# Varying a minibinder against the flagellar protein FlgN

The target, flagella synthesis protein FlgN from Enterobacterales: MTMPGTLDVLQQMLDTLKTLEVELENEQSLLCAGRVDAVRLQAATLEKENLLATLRHQEQHRHQTGDQAPYSEHSDLAPLWQTIMDLTQRLHDMNQHNGMLLNQHLTRNQGALDTLKSRHGQSLYGPDGQAQSGMITGRKLSI

The starting design, a 68-residue minibinder: MSESAKEFKRYLEEAKAATDEGEIVGIADLASEVLTPESVDESTDEEVERIIKALEDSTSFLKKELSR

In silico complex, binder last:
């Protein structure tokens, strides 16, 4: 099997980036829903991981073609490369935004856990036996 | 039972009906809006422990997905 030429590799990379854009948009939609579907979210993040691995392999193939980015001497490669670079920056920004959305969910979970654990799950005989009456005190006061 | 405790218990029943734990990521966000000292104090230990487990599972899932 022969190695693809530079134009073919750049087109394959662009196709992968466009697919990744769709998956990042899907991930954002899932994270913005009132109830996040964990199964769909996991499928989206796994597909994102697979696309990034594909892009890494395509980048290795690009380096093997012998032509050098940004392809200034190739009138048909240079615009394609610029499109790839612009889309890559856009996808980086989208991924950072999705990471922020994930962190918001994580922060809310931690806050809820802190509240629940401070009111429940403590006993008089906790590991240290000091200041462990929060749950017990709360139950007494609620009467 | 307080209105907060009734709302919290209705929310728990709705979440269970949706999935046993399949959609727990968003459950914690909604639960934090109805968590009060009264709703926690008026819930059974089993109910509170179930929510704690769901939140712990959701937190673990989110940390894993964030690290990808």
């Amino acid at each position: 099997m022969t190695m693809p030429g530079t134009l073919d590799v750049l087109q394959q990379m662009l196709d992968t980036l466009k697919t990744l854009e769709v998956e990042l948009e899907n991930e954002q939609s899932l994270l913005c829903a009132g109830r996040v579907d964990a199964v769909r979210l996991q499928a989206a993040t796994l597909e994102k991981e697979n696309l990034l691995a594909t892009l890494r392999h395509q980048e290795q193939h690009r380096h093997q073609t012998g032509d050098q980015a940004p392809y200034s001497e190739h009138s048909d490669l240079a615009p394609l490369w610029q499109t790839i670079m612009d889309l890559t920056q856009r996808l980086h920004d989208m991924n950072q935004h999705n990471g922020m959305l994930l962190n918001q969910h994580l922060t809310r979970n931690q806050g809820a856990l802190d509240t629940l654990k401070s009111r429940h799950g403590q006993s008089l005989y906790g590991p240290d036996g000091q200041a462990q009456s929060g749950m017990i005190t709360g139950r007494k006061l609620s009467i | 039972m307080s209105e907060s405790a009734k709302e919290f218990k209705r929310y728990l029943e709705e979440a269970k009906a949706a999935t046993d734990e399949g959609e727990i990521v968003g459950i914690a966000d909604l639960a934090s809006e109805v968590l009060t000292p009264e709703s926690v104090d008026e819930s059974t230990d089993e109910e509170v422990e179930r929510i704690i487990k769901a939140l712990e599972d959701s937190t673990s899932f989110l940390k894993k997905e964030l690290s990808r």

The site spans two stretches of FlgN. One runs from a loop at Arg35 into a helix bearing Ala38, Leu41, Gln42 and Glu49. The other is helical and mixes leucines (Leu102, Leu106, Leu113, Leu116) with polar and basic residues (His105, Arg108, Asn109, Lys117, Arg119). The binder lays its fourth helix along this surface, with further contacts mainly from helices 2 and 3.

All structures and binding effects here are computed estimates, untested by experiment. Each design mutates the best one so far, the incumbent, and is compared with it.

## Lys63Gly

Were the binder to take on Lys63Gly, the predicted result would be a large loss of binding. Lys63, in helix 4, rests against the target's Leu106, and the glycine variant cannot be placed reliably on FlgN. Glycine removes the side chain and may also loosen the helix.

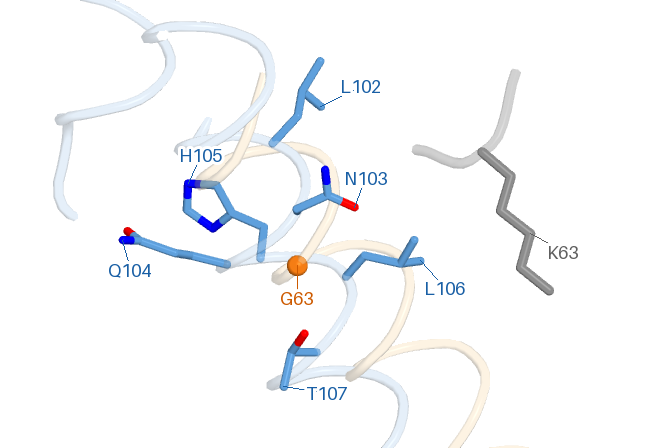
Lys63Gly overlaid on the incumbent's pose near target Leu106, with the old side chain gray, the new residue orange and target residues blue. The close-ups each come from a single predicted structure, whose polar contacts are dashed; a bond that most other predictions lack is treated as absent in the text.

## Asp57Val

Of the incumbent and the Asp57Val variant, the better predicted binder is the variant, by far. Neither side chain at this helix 4 position keeps steady contact with FlgN, so the effect appears indirect. Elsewhere, binder Asp29 gains packing on target Val36 and a hydrogen bond to target Asn109, which binder Ser32 now touches too, while the binder's Val25 and Leu62 lose some packing. Valine may help the binder's helices settle together. This design becomes the incumbent.

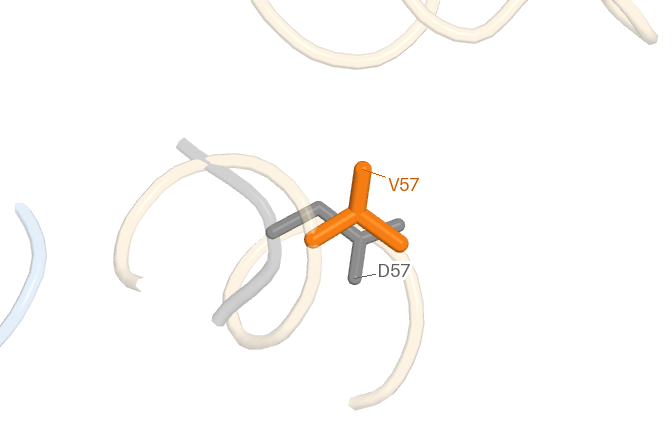
Asp57Val, with no target residue close enough to draw.

## Glu33Trp + Asp41Tyr

Binding is evaluated for Glu33Trp + Asp41Tyr, which hurts it badly in the model. Glu33 in helix 2 and Asp41 in helix 3 form salt bridges with target Arg108 and Arg119, respectively. The tryptophan only grazes target Gly34, and the tyrosine finds no lasting partner. Giving up charge pairing probably matters, though the two mutations cannot be separated.

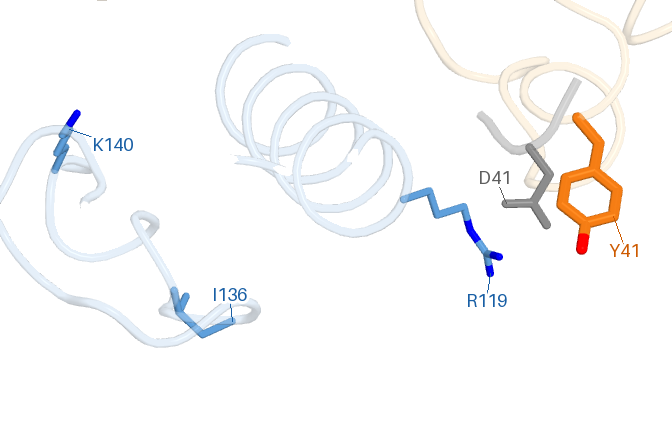
Asp41Tyr with target Arg119, Ile136 and Lys140.

## Phe61Ile + Lys64Gln

With Phe61Ile + Lys64Gln, predicted target engagement falls far below the incumbent's. In helix 4, the Phe61 ring lies across target Ala38, Leu41 and Gln42, whereas the smaller isoleucine misses Leu41. Position 64 merely brushes target Gln42 before and after. Binder Asp29 also loses its hold on target His105. The missing ring is the likelier cause, but it is not tested alone.

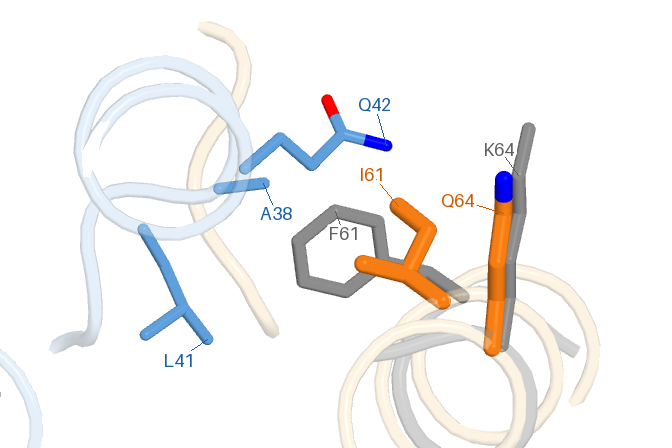
Phe61Ile + Lys64Gln beside target Ala38, Leu41 and Gln42.

## Asp29Leu + Leu62Tyr

Adopting Asp29Leu + Leu62Tyr would be expected to weaken binding greatly. Asp29, in helix 2, hydrogen-bonds to target His105 and Asn109; leucine still touches His105, but its side chain cannot make those bonds. In helix 4, Tyr62 keeps contact with target His105 and Leu106 while trading Asn109 for Leu102. Lost polar bonds, added bulk or both could be responsible.

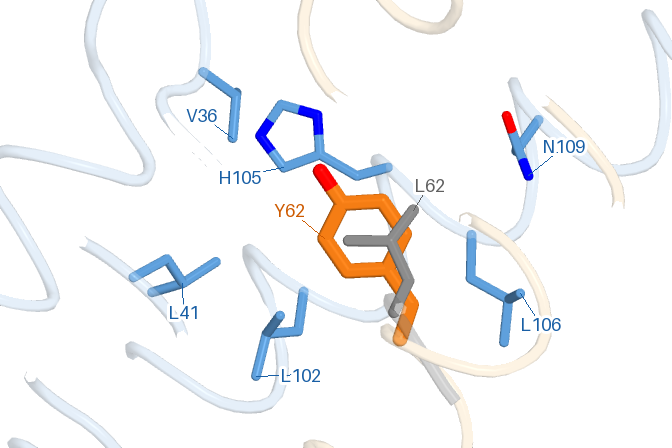
Leu62Tyr among target Leu102, His105, Leu106 and Asn109.

## Asp29Thr + Lys63Glu

Between the incumbent and Asp29Thr + Lys63Glu, the prediction favors the incumbent. Threonine stays against target Val36 but loses the hydrogen bonds to His105 and Asn109. Glu63 leans on target Leu106 just as lysine does. The contacts thus point toward position 29, although the charge reversal at 63 may contribute.

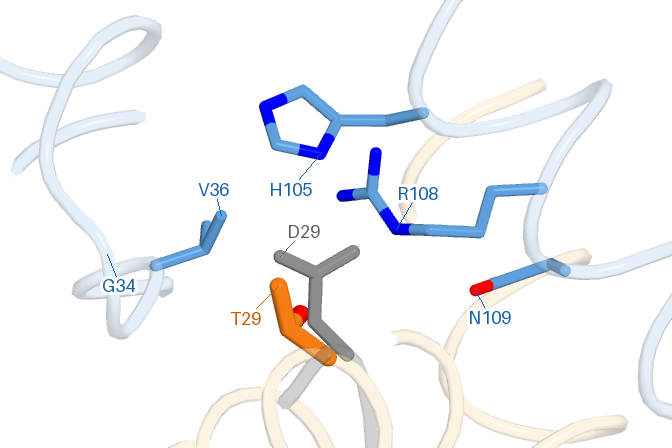
Asp29Thr with target Val36, His105, Arg108 and Asn109.

## Asp29Glu + Val48Ile

When modeled, Asp29Glu + Val48Ile neither helps nor hurts binding appreciably. Glutamate retains the carboxylate and the hydrogen bonds to target His105 and Asn109. In helix 4, Ile48 covers target Leu116 and His120 as valine does. Both mutations conserve the local chemistry, and the incumbent stays.

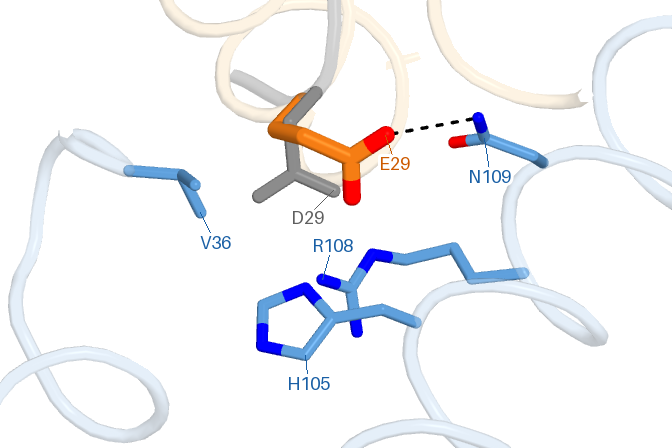
Asp29Glu near target Val36, His105, Arg108 and Asn109.

## Asp29Tyr + Leu62Ile

The computed effect of Asp29Tyr + Leu62Ile is a sharp reduction in engagement. Tyrosine lies against target Arg108 and hydrogen-bonds to Asn109, but lets go of His105. Ile62 shifts its packing from target Asn109 toward Leu102, and the binder's Ser32, Glu33 and Glu65 all lose packing. The changed shapes may disturb the fit beyond the mutated sites.

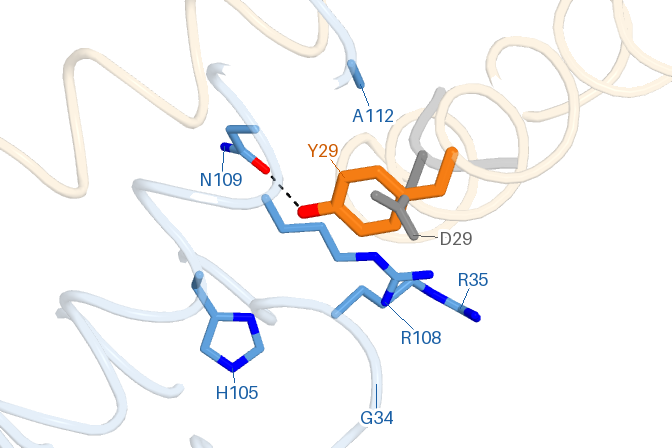
Asp29Tyr near target His105, Arg108 and Asn109, with the incumbent overlaid on the variant's pose.

## Glu56Trp

If the binder took on Glu56Trp, predicted binding would drop steeply. From helix 4, Glu56 packs against target Leu113 and pairs with Lys117. Tryptophan is bulky and cannot form that salt bridge, which may explain the result, but the model gives no dependable bound arrangement to inspect.

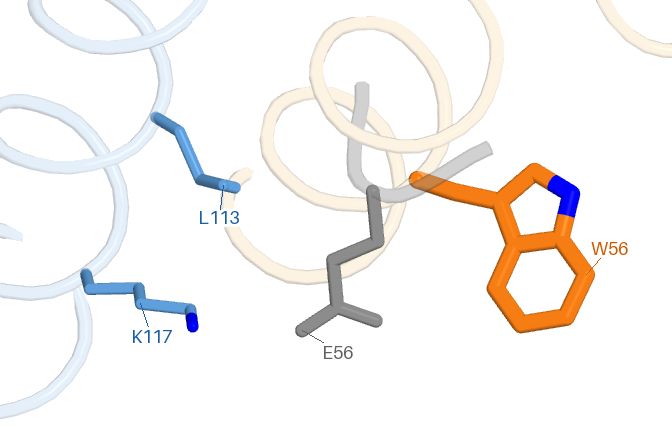
Glu56Trp overlaid on the incumbent's pose beside target Leu113 and Lys117.

## Glu33Pro

Of the incumbent and Glu33Pro, the incumbent is predicted to bind far better. Proline removes the salt bridge to target Arg108 and, lacking a backbone amide hydrogen, may distort helix 2. The variant's position on FlgN is too uncertain to assign new contacts.

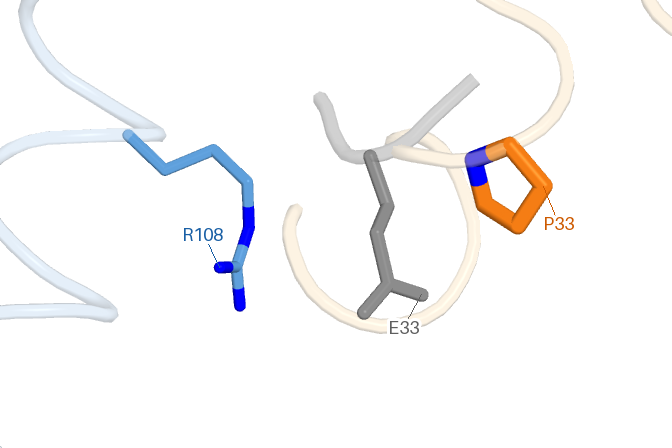
Glu33Pro overlaid on the incumbent's pose beside target Arg108.

## Ile51Gly + Thr59Val

Evaluated together, Ile51Gly + Thr59Val helps predicted binding. Both sit in helix 4. Where Thr59 only skims the target, the similarly shaped but nonpolar valine settles against its Asn109, Gln110 and Leu113. Gly51 largely gives up target Leu116, which binder Phe8 now reaches. Target Arg119 switches its salt bridge from binder Asp41 to Asp45 and gains a backbone hydrogen bond with binder Ser43.

Closer packing at 59 and repacking around 51 are both plausible causes. The pair joins Asp57Val in the new incumbent.

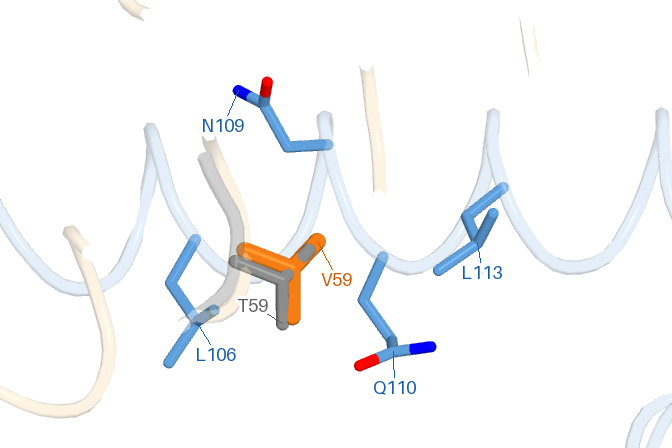
Thr59Val with target Leu106, Asn109, Gln110 and Leu113.

## Glu33Ala

Modeled engagement with Glu33Ala is comparable to the incumbent's. Alanine still touches target Arg108 but forms no salt bridge, so that bridge seems dispensable here, perhaps because binder Asp29 also pairs with Arg108. This suggests that proline's earlier cost involves more than charge. The incumbent keeps Glu33.

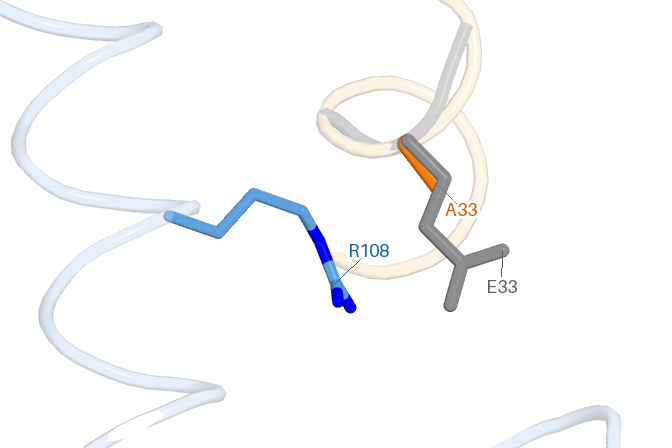
Glu33Ala beside target Arg108.

## Val25Ala + Arg68Ala

Were the binder to carry Val25Ala + Arg68Ala, a loss of binding would be expected. Val25 in helix 2 meets target Ala38, while the terminal Arg68 hydrogen-bonds to target Thr45, touches Leu46 and pairs with Glu49. The alanines hardly reach the target, so either truncation could account for the loss.

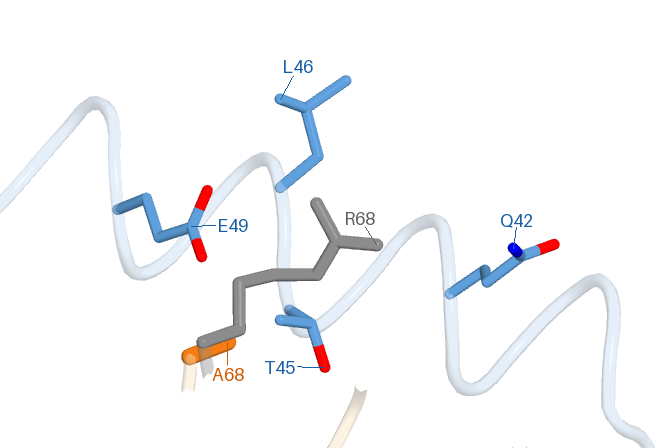
Arg68Ala with target Gln42, Thr45, Leu46 and Glu49.

## Glu56Leu + Val59Thr

Set against Glu56Leu + Val59Thr, the incumbent is much the stronger predicted binder. The variant yields no trustworthy complex. Leucine cannot pair with target Lys117, and threonine returns a hydroxyl to the position beside target Leu113. The result echoes Glu56Trp in suggesting that the acid matters, though the reversion at 59 may share the blame.

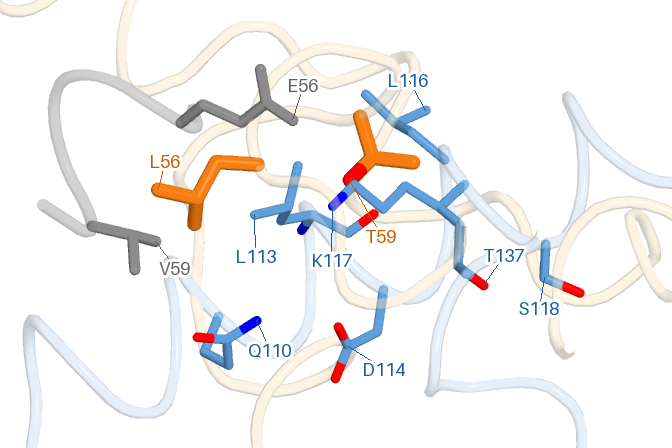
Glu56Leu + Val59Thr overlaid on the incumbent's pose near target Gln110, Leu113 and Lys117.

## Val48Ile

Assessed on its own, Val48Ile leaves computed binding about the same. Both side chains contact target Leu116, Arg119 and His120. Binder Leu55 additionally reaches target Leu116, with no evident benefit. There seems to be room for the extra carbon, but the mutation is not carried forward.

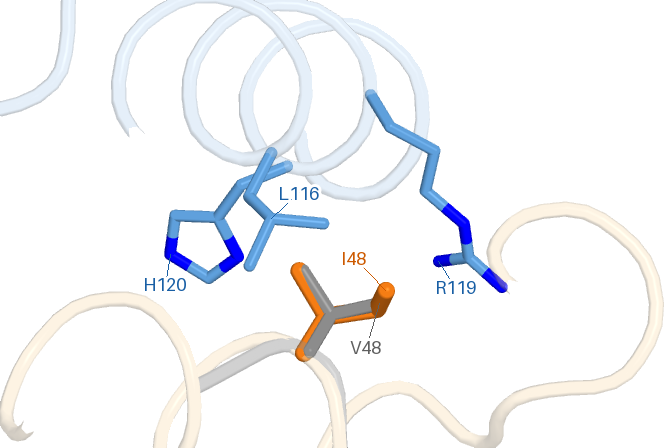
Val48Ile with target Leu116, Arg119 and His120.

## Phe61Tyr + Leu66Phe

The predicted effect of Phe61Tyr + Leu66Phe is reduced engagement. Tyr61 hydrogen-bonds to the backbone of target Ala38 and Gln42 but stops packing against Gln42. Near the end of helix 4, Phe66 keeps target Leu102 and Asn103 and adds Leu106. Binder Arg68 shifts its packing from target Thr45 to Glu49. These contacts do not readily explain the decline.

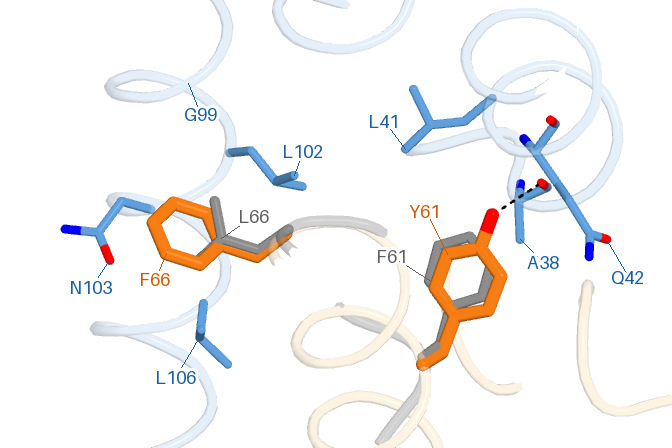
Phe61Tyr + Leu66Phe with target Ala38, Leu41, Gln42, Leu102, Asn103 and Leu106.

## Val25Ile + Ser43Asn

Taking on Val25Ile + Ser43Asn would bring essentially no change in predicted binding. Isoleucine meets target Ala38 as valine does. Loop residue 43 keeps its hydrogen bond to target Arg119, a backbone interaction that need not depend on the side chain. Binder Val40 and Asp41 gain contacts while Val59 loses target Leu113, and the incumbent stands.

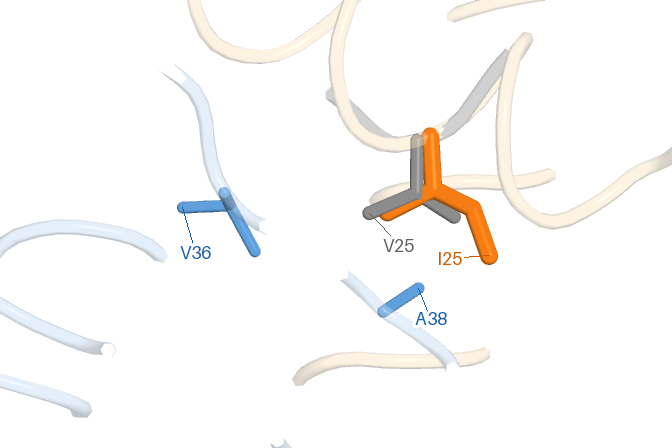
Val25Ile beside target Val36 and Ala38.

## Asp45Trp

Between the incumbent and Asp45Trp, the model strongly prefers the incumbent. Asp45, early in helix 4, forms a salt bridge with target Arg119. A large neutral ring cannot replace that pairing and might also unsettle the start of the helix. No convincing placement emerges for the variant.

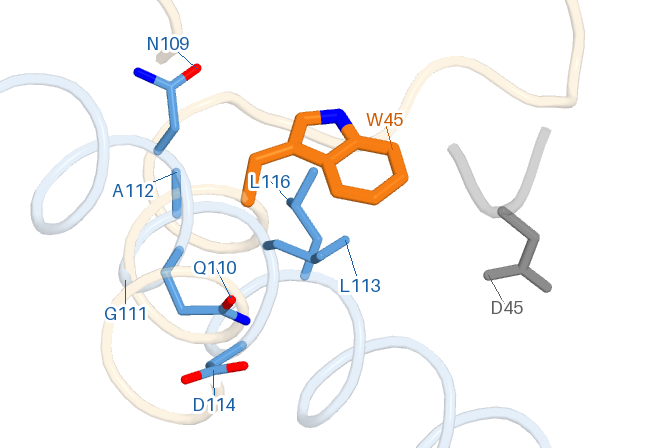
Asp45Trp overlaid on the incumbent's pose, with target residues including Ala112, Leu113 and Leu116.

## Asp29Pro + Leu62Val

Binding is modeled for Asp29Pro + Leu62Val, which hurts it severely. Proline loses the hydrogen bonds to target His105 and Asn109 and the salt bridge to Arg108. The binder's Leu30, Ser32 and Glu33 also lose contacts, consistent with a disturbed helix 2. The shorter Val62 touches target Leu102 and Leu106 but no longer His105 or Asn109, so both mutations may contribute.

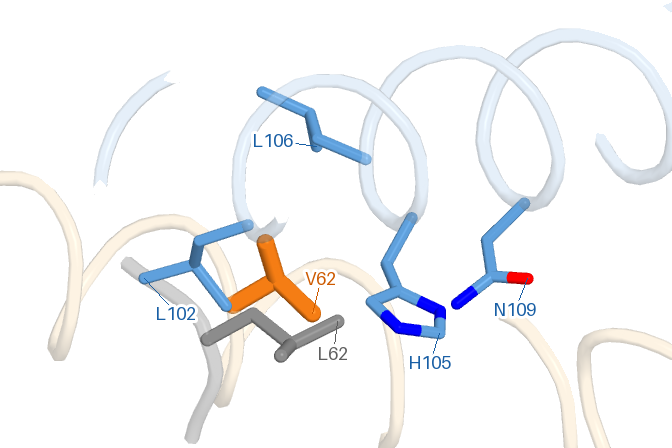
Leu62Val among target Leu102, His105, Leu106 and Asn109.

## What FlgN wants from a binder

The best design overall carries Ile51Gly + Asp57Val + Thr59Val. It is predicted to bind far better than the start, with a confidently modeled interface.

Its sequence: MSESAKEFKRYLEEAKAATDEGEIVGIADLASEVLTPESVDESTDEEVERGIKALEVSVSFLKKELSR

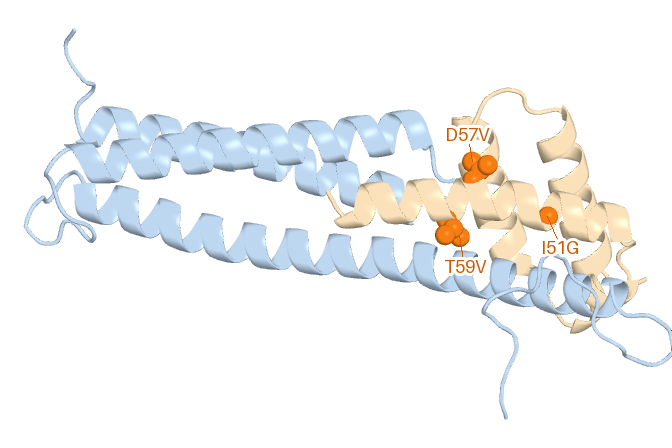
The final complex, with FlgN pale blue, the binder pale orange and the changes Ile51Gly, Asp57Val and Thr59Val as orange spheres.

The predictions favor a long nonpolar face on helix 4. Binder Val48, Ile52, Leu55, Val59, Leu62 and Leu66 follow the target's leucine-rich helix, while binder Phe61 covers target Ala38, Leu41 and Gln42. Valine is favored over aspartate at binder position 57, despite making no steady target contact, and Gly51 and Val59 are supported as a pair. Isoleucine is tolerated at binder positions 25 and 48.

Around that face, the predictions favor acids at binder positions 45 and 56, opposite target Arg119 and Lys117, and aspartate or glutamate at binder position 29 for target His105 and Asn109. They also favor keeping the binder's Phe61, Leu62 and Arg68, although these, like Asp29, are only ever changed alongside another residue. The charge at binder position 33 appears optional.

The changes to avoid, on these predictions, are aromatic or other nonpolar replacements for the acids at binder positions 29, 45 and 56, proline in helix 2, and glycine at position 63.